Interviewer: The target is the ATP synthase epsilon chain: MADTDQLRVRLVSPDRILVDQTATAVEVPSSSGYIEVLFGHAPLLAAIGAGEVRLHGGESDGQRYFVARGFVEVLPERVTILAEVAEKPEEIDSGEAQKELQHGQELWNDAGEEAEKYDQANQVIAEAESKLASSGRSAAGSHS

The starting design is a 63-residue minibinder: SVKFTKEDKQAFRKSIKESYKLFDKYGLKDFPDSIKTEKQKKAVKEILTLLENMAELYPSKFQ

In silico complex, binder last:
């Protein structure tokens, strides 16, 4: 009984399968905040916010993946994450992420009074900031 | 070393795009607080079907 209490976690992007392994817990960034999933979690569907999928225990212990734009399906025994963007933190080009941030700020500055344009700009900014945060954690360096 | 075809990548992106369209059309937010009407419940079921079909398609490419 106890040796069947692990989640099967799948993380899939258009280009590759990044995770198809077990874990005792997974953290997923939803649009409303992080969700922690353990074995036996009730069924759940959520849209993914920009952030890190984090795995604990099992084959995948300590693994982290930047994700954006997708959905997570939670079932008692498995978690499936489908994301348009999924990268290991060390694969993130921080220079490109900084350019994305600057572009988002320009979109925000140019939005005038149009709420839709502010929402679009804020999403671009949030994704870029999350990428930079993820890449910074992979470097483990102290930069200011 | 699994190779996804161009058609596979397009199907993936289309499924995600359709899921967001249903999410927006029916005013869904993070489950469960936004799901109140029968139309919203039906939309959630449709999204789950799209996502599960993609998840099954991708694993089958390794067999």
């Amino acid at each position: 009984m106890a040796d069947t209490d692990q989640l099967r976690v799948r993380l899939v992007s258009p280009d590759r399968i990044l995770v198809d392994q077990t874990a005792t817990a997974v953290e997923v960034p939803s649009s409303s905040g992080y969700i922690e999933v353990l074995f036996g979690h009730a069924p759940l569907l959520a849209a993914i916010g920009a952030g890190e999928v984090r795995l604990h225990g099992g084959e995948s212990d300590g693994q982290r993946y930047f994700v954006a734009r997708g959905f997570v399906e939670v079932l008692p025994e498995r978690v499936t994450i489908l994301a348009e963007v999924a990268e290991k933190p060390e694969e993130i080009d921080s220079g490109e992420a900084q350019k994305e941030l600057q572009h988002g700020q320009e979109l925000w500055n140019d939005a005038g009074e149009e709420a839709e344009k502010y929402d679009q700009a804020n999403q671009v900014i949030a994704e870029a900031e999350s990428k930079l945060a993820s890449s910074g954690r992979s470097a483990a360096g102290s930069h200011s | 070393s699994v190779k996804f075809t161009k058609e596979d990548k397009q199907a993936f992106r289309k499924s995600i795009k359709e899921s967001y369209k249903l999410f927006d059309k029916y005013g869904l937010k993070d489950f469960p607080d936004s799901i109140k009407t029968e139309k919203q419940k039906k939309a959630v079921k449709e999204i789950l079907t799209l996502l599960e079909n993609m998840a099954e398609l991708y694993p089958s490419k390794f067999q």

How does it sit?

Designer: Two helices lie against the target's strands. On binder helix 1, Phe12, Ile16, Tyr20 and Phe23 cover a largely nonpolar surface that includes target Val12, Pro14, Leu82 and Phe71. Helix 2 runs alongside, reaching target Leu45, Glu73 and Ile17. All structures and binding outcomes here are predictions, with no experimental measurements behind them.

Interviewer: In the binder, loop residue Phe4 rests on target Asp15, Arg16 and Ile17, Lys9 forms a salt bridge with target Asp15, and Phe31 touches target Leu44 and Leu45. Is Phe4Gln+Lys9Trp+Phe31Val an upgrade?

Designer: No, a large predicted downgrade. The variant has no reliable placement on the target. Losing a charge pair and two aromatic rings together may be too much.

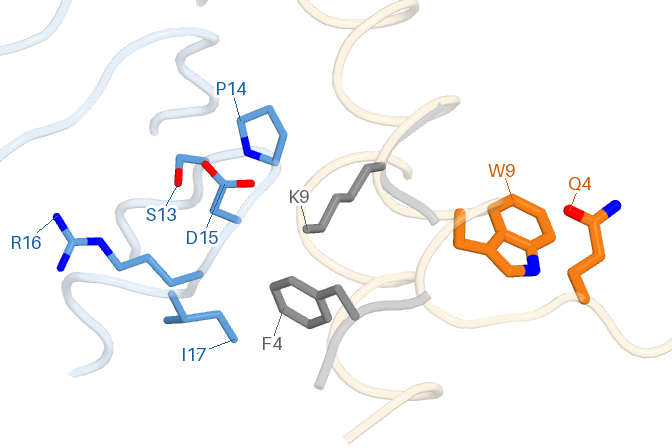
Phe4Gln+Lys9Trp overlaid on the earlier pose near target Asp15 and Ile17, with old side chains gray, new ones orange and target residues blue. Each close-up shows one of several predicted models, with close polar atoms joined by dashes; some don't hold up in repeat predictions, and the text doesn't count them.

Interviewer: Phe4Pro+Asp30Asn changes Phe4 again, plus a loop residue that hydrogen-bonds to target Ser32. True or false: it no longer binds as well as the start.

Designer: False; it is predicted to bind better and becomes the best design so far. Pro4 touches only target Asp15, and Asn30 grazes target Ser32. Binder Lys9 and Pro59 gain packing, though the contacts don't clearly explain the improvement.

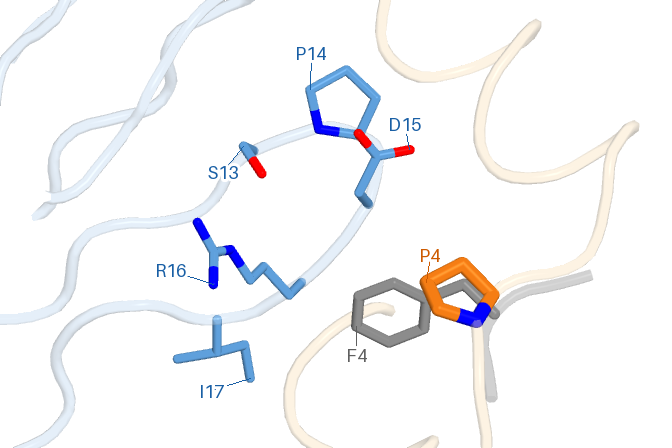
Phe4Pro beside target Asp15, Arg16 and Ile17.

Interviewer: On helix 1, Phe12 nestles among target Val12, Pro14 and Leu82, while Ser19 meets target Phe71. Is binding lost with Phe12Lys+Ser19Phe?

Designer: Yes, predicted binding declines sharply, and no dependable pose emerges. Burying a charge in that nonpolar patch is a plausible cause, though the added bulk at 19 could contribute.

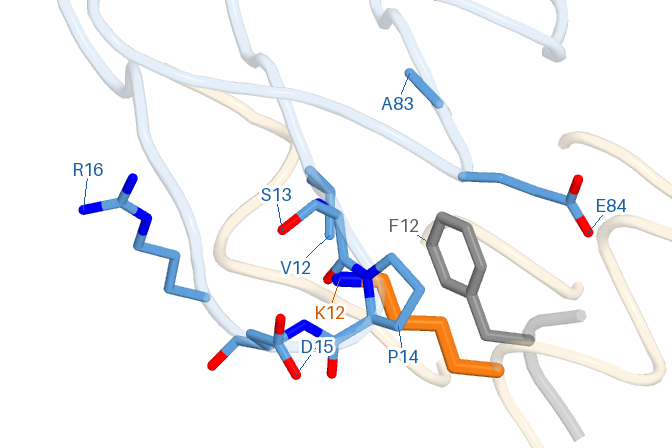
Phe12Lys overlaid on the earlier pose near target Val12, Pro14 and Ala83.

Interviewer: Further along that helix, Ile16 touches target Gly70, Leu82 and Glu84, and Phe23 covers target Ala47 and Phe71. Would Phe12Arg+Ile16Pro+Phe23Asp leave binding unaffected?

Designer: No, modelled binding drops steeply, leaving the placement uncertain. Two charges enter the hydrophobic face, and proline probably disrupts the helix carrying it.

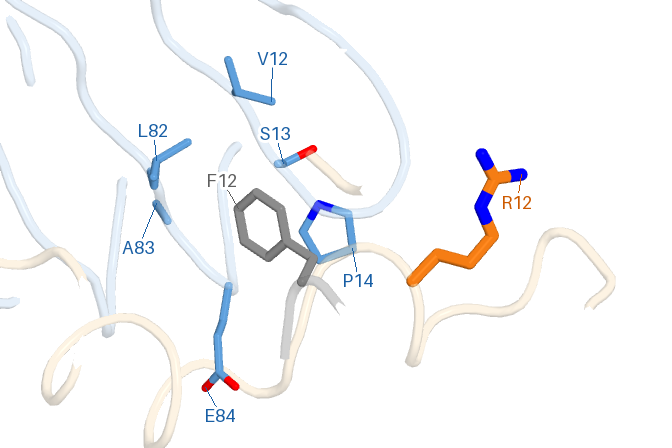
Phe12Arg overlaid on the earlier pose near target Val12, Pro14 and Leu82.

Interviewer: Binder Lys9 pairs with target Asp15, binder Arg13 leans on target Pro14, and binder Pro32 has no steady contact. True or false: Lys9Arg+Arg13Ala+Pro32Asn changes binding very little.

Designer: False; computed binding deteriorates greatly, with no convincing pose. The charge at 9 survives, so lost packing or a looser loop may matter, but the mutations can't be separated.

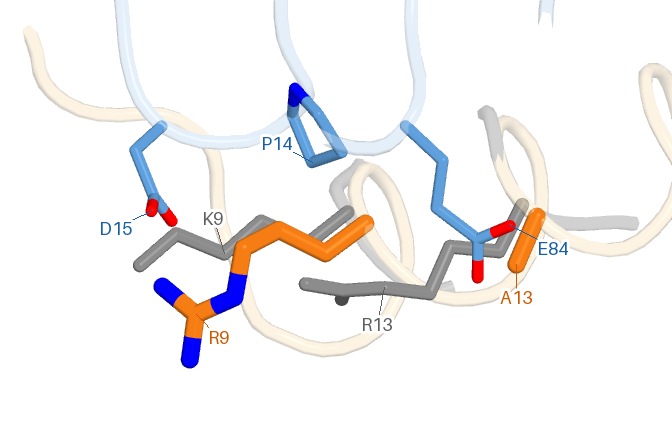
Lys9Arg+Arg13Ala near target Pro14, Asp15 and Glu84.

Interviewer: Lys9Asn+Leu51Ser alters that same lysine and a helix 2 leucine lying against target Phe71 and Leu82. Is it an upgrade?

Designer: No, a severe downgrade in the prediction. The binder finds no clear seat, perhaps because it gives up both a salt bridge and nonpolar cover.

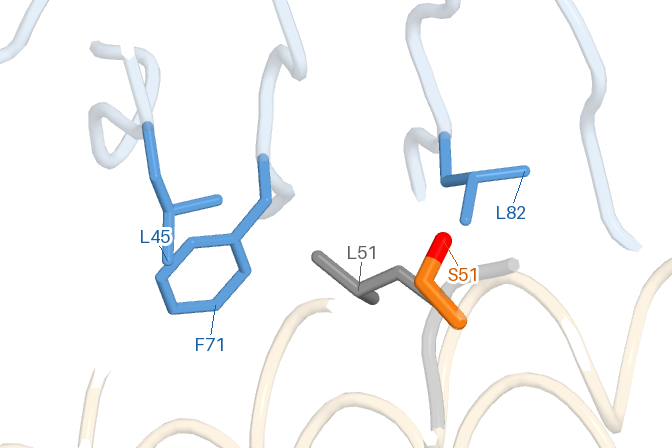
Leu51Ser overlaid on the earlier pose near target Leu45, Phe71 and Leu82.

Interviewer: Leu51Trp+Met54Leu enlarges that leucine and replaces a methionine that just brushes target Leu82. Is binding lost?

Designer: Yes, it is expected to decline. Trp51 additionally reaches target Leu45, Val72 and Glu73, but Leu54 makes no steady contact and binder Phe23 loses target Ala47. The bulky ring may disturb the neighbouring fit.

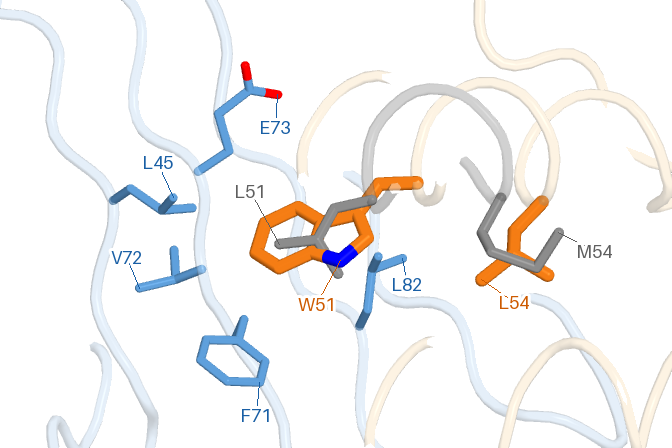
Leu51Trp+Met54Leu near target Phe71, Glu73 and Leu82.

Interviewer: Binder Phe23 covers target Ala47 and Phe71, and Pro59, late in helix 2, touches target Arg10 and Ile17. Is it true that Phe23Lys+Pro59Phe would leave binding unaffected?

Designer: No, predicted binding rises greatly, making this the best design so far. Lys23 keeps both contacts, while Phe59 spreads across target Arg10, Val12, Ile17 and Asp20. Binder Met54 settles onto target Leu82, and binder Gln63 hydrogen-bonds to target Asp20. Broader coverage of the strands probably helps, though neither mutation is tested alone.

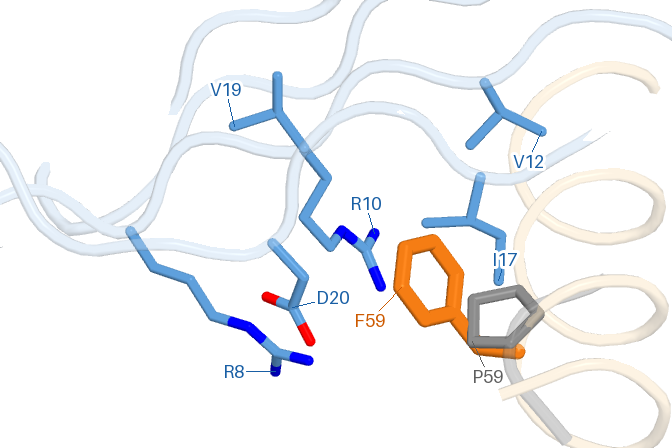
Pro59Phe near target Arg10, Val12, Ile17 and Asp20.

Interviewer: Phe12Tyr+Ile16Val changes two helix 1 residues that meet target Leu82. True or false: against the best design so far, binding changes very little.

Designer: True, as modelled, so it isn't kept. Tyr12 retains the ring's packing and hydrogen-bonds to the backbone of target Val12 and Ala83, while the shorter Val16 touches only target Glu84. Gain and loss may cancel.

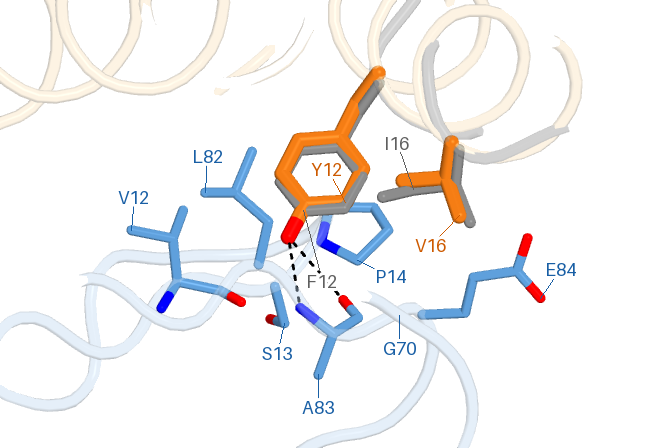
Phe12Tyr+Ile16Val near target Val12, Ala83 and Glu84.

Interviewer: Binder Tyr26 has no steady contact, whereas Phe59 covers the patch around target Ile17. Is Tyr26Phe+Phe59Leu an upgrade?

Designer: No, more of a predicted sidegrade. Phe26 stays off the target, and Leu59 holds target Arg10 and Ile17. A smaller hydrophobic side chain seems sufficient there.

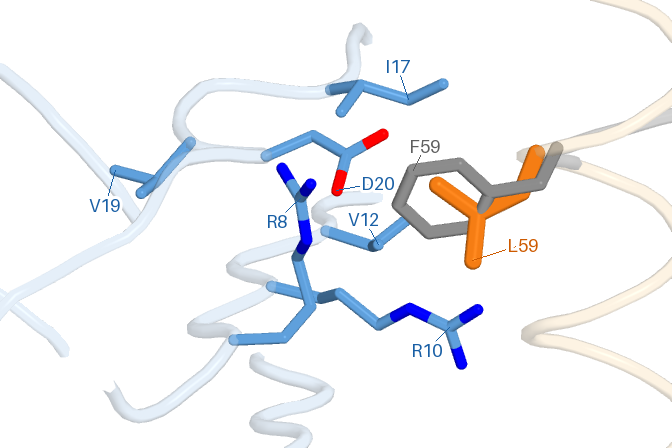
Phe59Leu near target Arg10, Val12 and Ile17.

Interviewer: Binder Ser19 and Lys23 both touch target Phe71. True or false: with Ser19Arg+Lys23Tyr, the design no longer binds as well.

Designer: True, it is predicted to bind less well. Both keep that contact, and Tyr23 hydrogen-bonds to the backbone of target Ala47, but binder Ile16 loses target Leu82. The larger side chains may shift the helix.

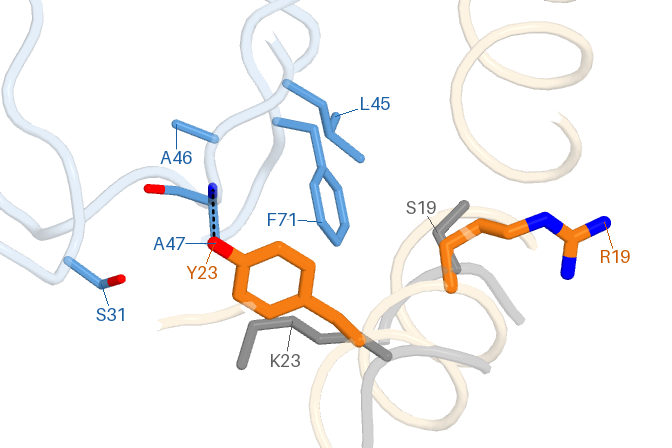
Ser19Arg+Lys23Tyr near target Ala47 and Phe71.

Interviewer: Binder Ile16 meets target Gly70, Leu82 and Glu84, and binder Leu51 now rests only on target Phe71. Is binding lost with Ile16Leu+Leu51Thr?

Designer: No, computed binding is preserved. Leu16 lets go of target Leu82 while Thr51 picks it up, and binder Ile47 reaches target Phe71. The neighbours appear to cover for one another.

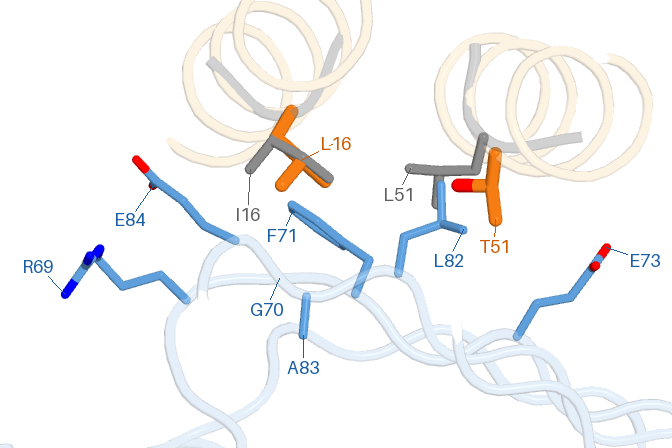
Ile16Leu+Leu51Thr near target Gly70, Phe71 and Leu82.

Interviewer: In the binder, Lys14 makes no steady contact, Lys23 lies on target Ala47 and Phe71, and Glu52 sits against the like-charged target Glu73. Would Lys14Asn+Lys23Phe+Glu52Arg leave binding unaffected?

Designer: Yes, essentially unaffected in the prediction. Asn14 stays clear, Phe23 keeps the same partners, and Arg52 forms a salt bridge with target Glu73. The contacts don't explain why that brings no gain.

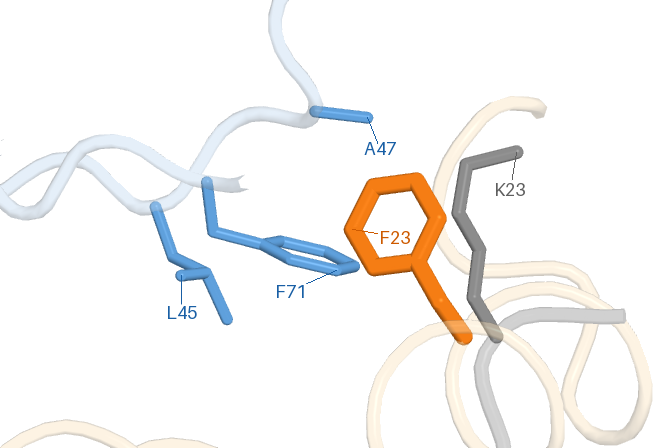
Lys23Phe near target Leu45, Ala47 and Phe71.

Interviewer: Phe31, in the binder's connecting loop, now touches target Leu45 and Ala46. True or false: Phe31Gln+Phe59Leu, which also removes the ring over target Ile17, changes binding very little.

Designer: True, by prediction. Gln31 has no lasting contact, and Leu59 retains target Arg10, Ile17 and Asp20. The loop's ring looks dispensable in this design.

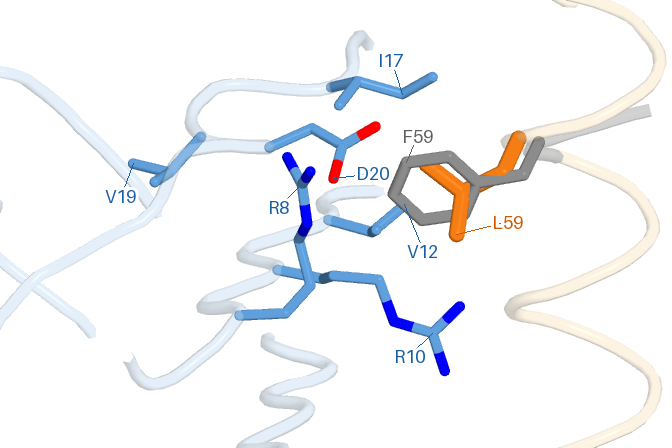
Phe59Leu beside target Arg10, Ile17 and Asp20.

Interviewer: Ile47Val+Phe59Leu pairs that mutation at 59 with a shorter helix 2 residue against target Leu45. Is it an upgrade?

Designer: No, a modelled sidegrade. Val47 still reaches target Leu45, and Leu59 meets target Arg10 and Ile17, so enough nonpolar packing apparently remains.

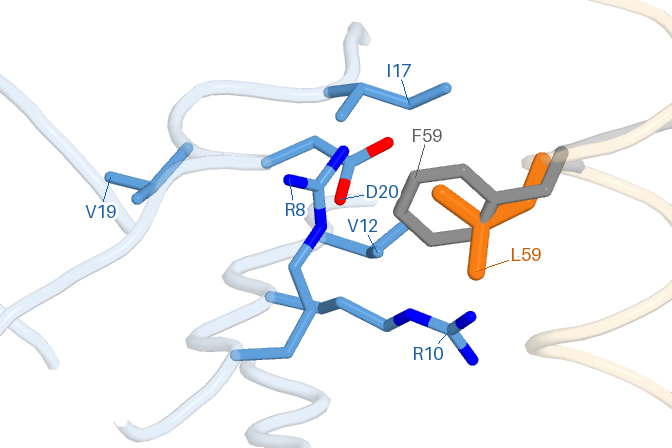
Phe59Leu with target Arg10 and Ile17.

Interviewer: Lys23Phe+Phe31Asp+Glu52Arg changes the residues facing target Phe71, Leu45 and Glu73, respectively. True or false: it no longer binds as well as the best design so far.

Designer: False; it is expected to bind better, and these mutations carry forward. Phe23 covers target Ala47 and Phe71, Arg52 bridges to target Glu73, and Asp31 has no steady contact. Replacing repulsion with attraction makes sense, but the mutations at 23 and 52 bring no gain alongside Lys14Asn. The contacts leave that difference unexplained.

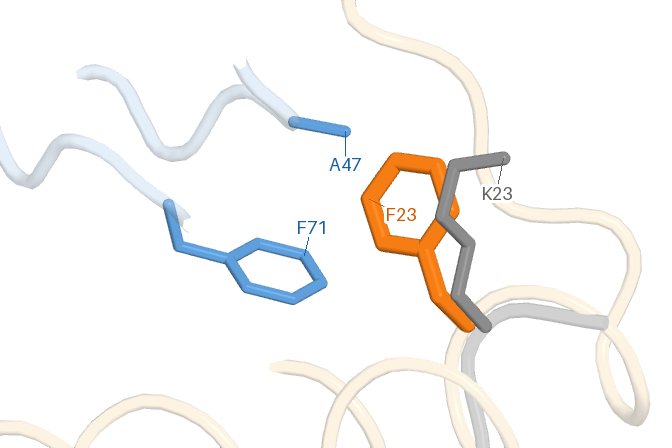
Lys23Phe beside target Ala47 and Phe71.

Interviewer: Binder Tyr20 lies over target Arg69, Gly70 and Phe71, hydrogen-bonding to the glycine's backbone. On helix 2, Val44 grazes target Leu45 and Ile47 presses against it. Is binding lost with Tyr20Glu+Val44Pro+Ile47Thr?

Designer: Yes, predicted binding falls heavily. Glu20 loses the hydrogen bond and brings negative charge near target Glu84, while binder Asn30 loses its bonds to target Ser31 and Ser32. Thr47 still touches target Leu45. Repulsion, the missing ring and a proline straining helix 2 could all contribute.

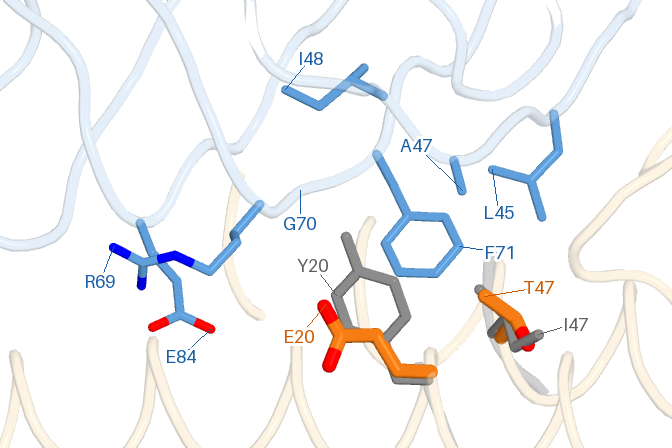
Tyr20Glu+Ile47Thr near target Leu45, Gly70, Phe71 and Glu84.

Interviewer: Binder Leu48 touches target Leu45 and Glu73, beside the salt bridge from binder Arg52. Would Leu48Ala+Arg52Glu leave binding unaffected?

Designer: Yes, computed binding is essentially unchanged. Ala48 only skims target Glu73, and Glu52 restores the like-charge pairing, while binder Val44 moves onto target Leu45. The salt bridge seems to be optional.

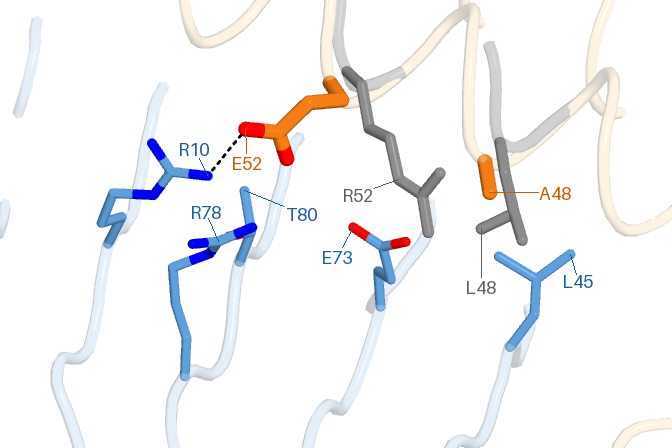
Leu48Ala+Arg52Glu near target Leu45 and Glu73.

Interviewer: Arg52Met+Phe59Tyr replaces that bridging arginine and adds a hydroxyl to the ring over target Ile17. True or false: binding changes very little.

Designer: True, as predicted. Met52 lies against target Glu73 and Thr80, and Tyr59 adds hydrogen bonds to the backbone of target Leu11 and Val19. These may merely repay the cost of displacing water.

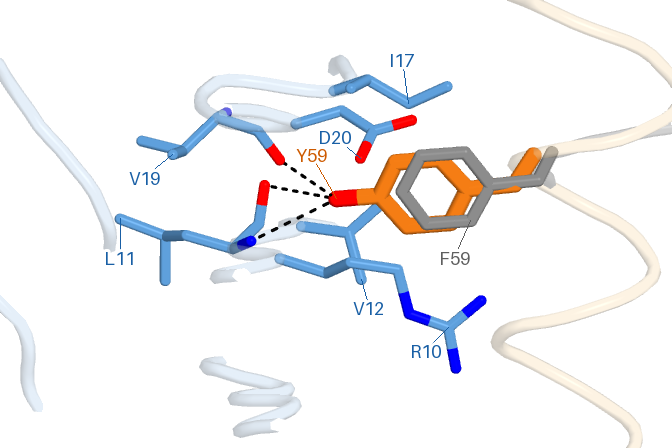
Phe59Tyr near target Leu11, Ile17 and Val19.

Interviewer: Which design is best overall?

Designer: The one carrying Phe4Pro+Asp30Asn+Phe31Asp+Glu52Arg+Pro59Phe, with Phe23 restored. It has a confidently modelled interface and is predicted to bind far better than the start: SVKPTKEDKQAFRKSIKESYKLFDKYGLKNDPDSIKTEKQKKAVKEILTLLRNMAELYFSKFQ

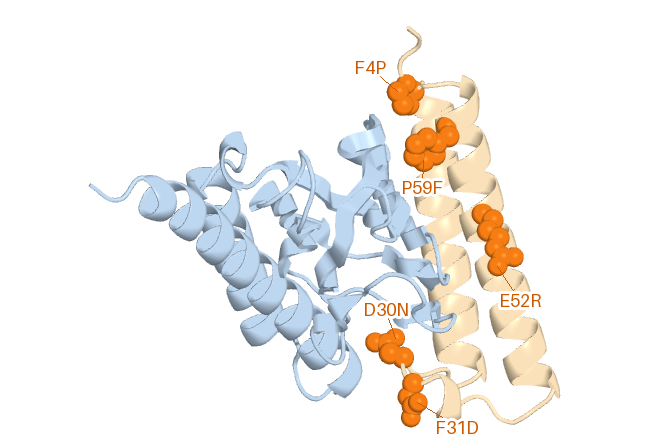
The final complex, with the target pale blue, the binder pale orange and side chains that differ from the start as orange spheres.

Interviewer: What does this target want from a binder?

Designer: The mutations come in groups, so individual roles are inferred. The predictions favor a hydrophobic face on helix 1: an aromatic ring at 12 among target Val12, Pro14 and Leu82, an aliphatic side chain at 16, a small one at 19, and Tyr20 bonding to the backbone of target Gly70. Position 23 accepts phenylalanine or lysine. At the edges, they favor keeping binder Lys9 and Arg13 by target Asp15 and Pro14, and binder Asn30 by target Ser31 and Ser32.

On helix 2, they favor phenylalanine, tyrosine or leucine at 59, over target Arg10 and Ile17, and moderate size at 51, while 48 and 52 look tolerant. They disfavor variants that put charge at 12 or 20, bulk at 19 or 51, or proline within either helix.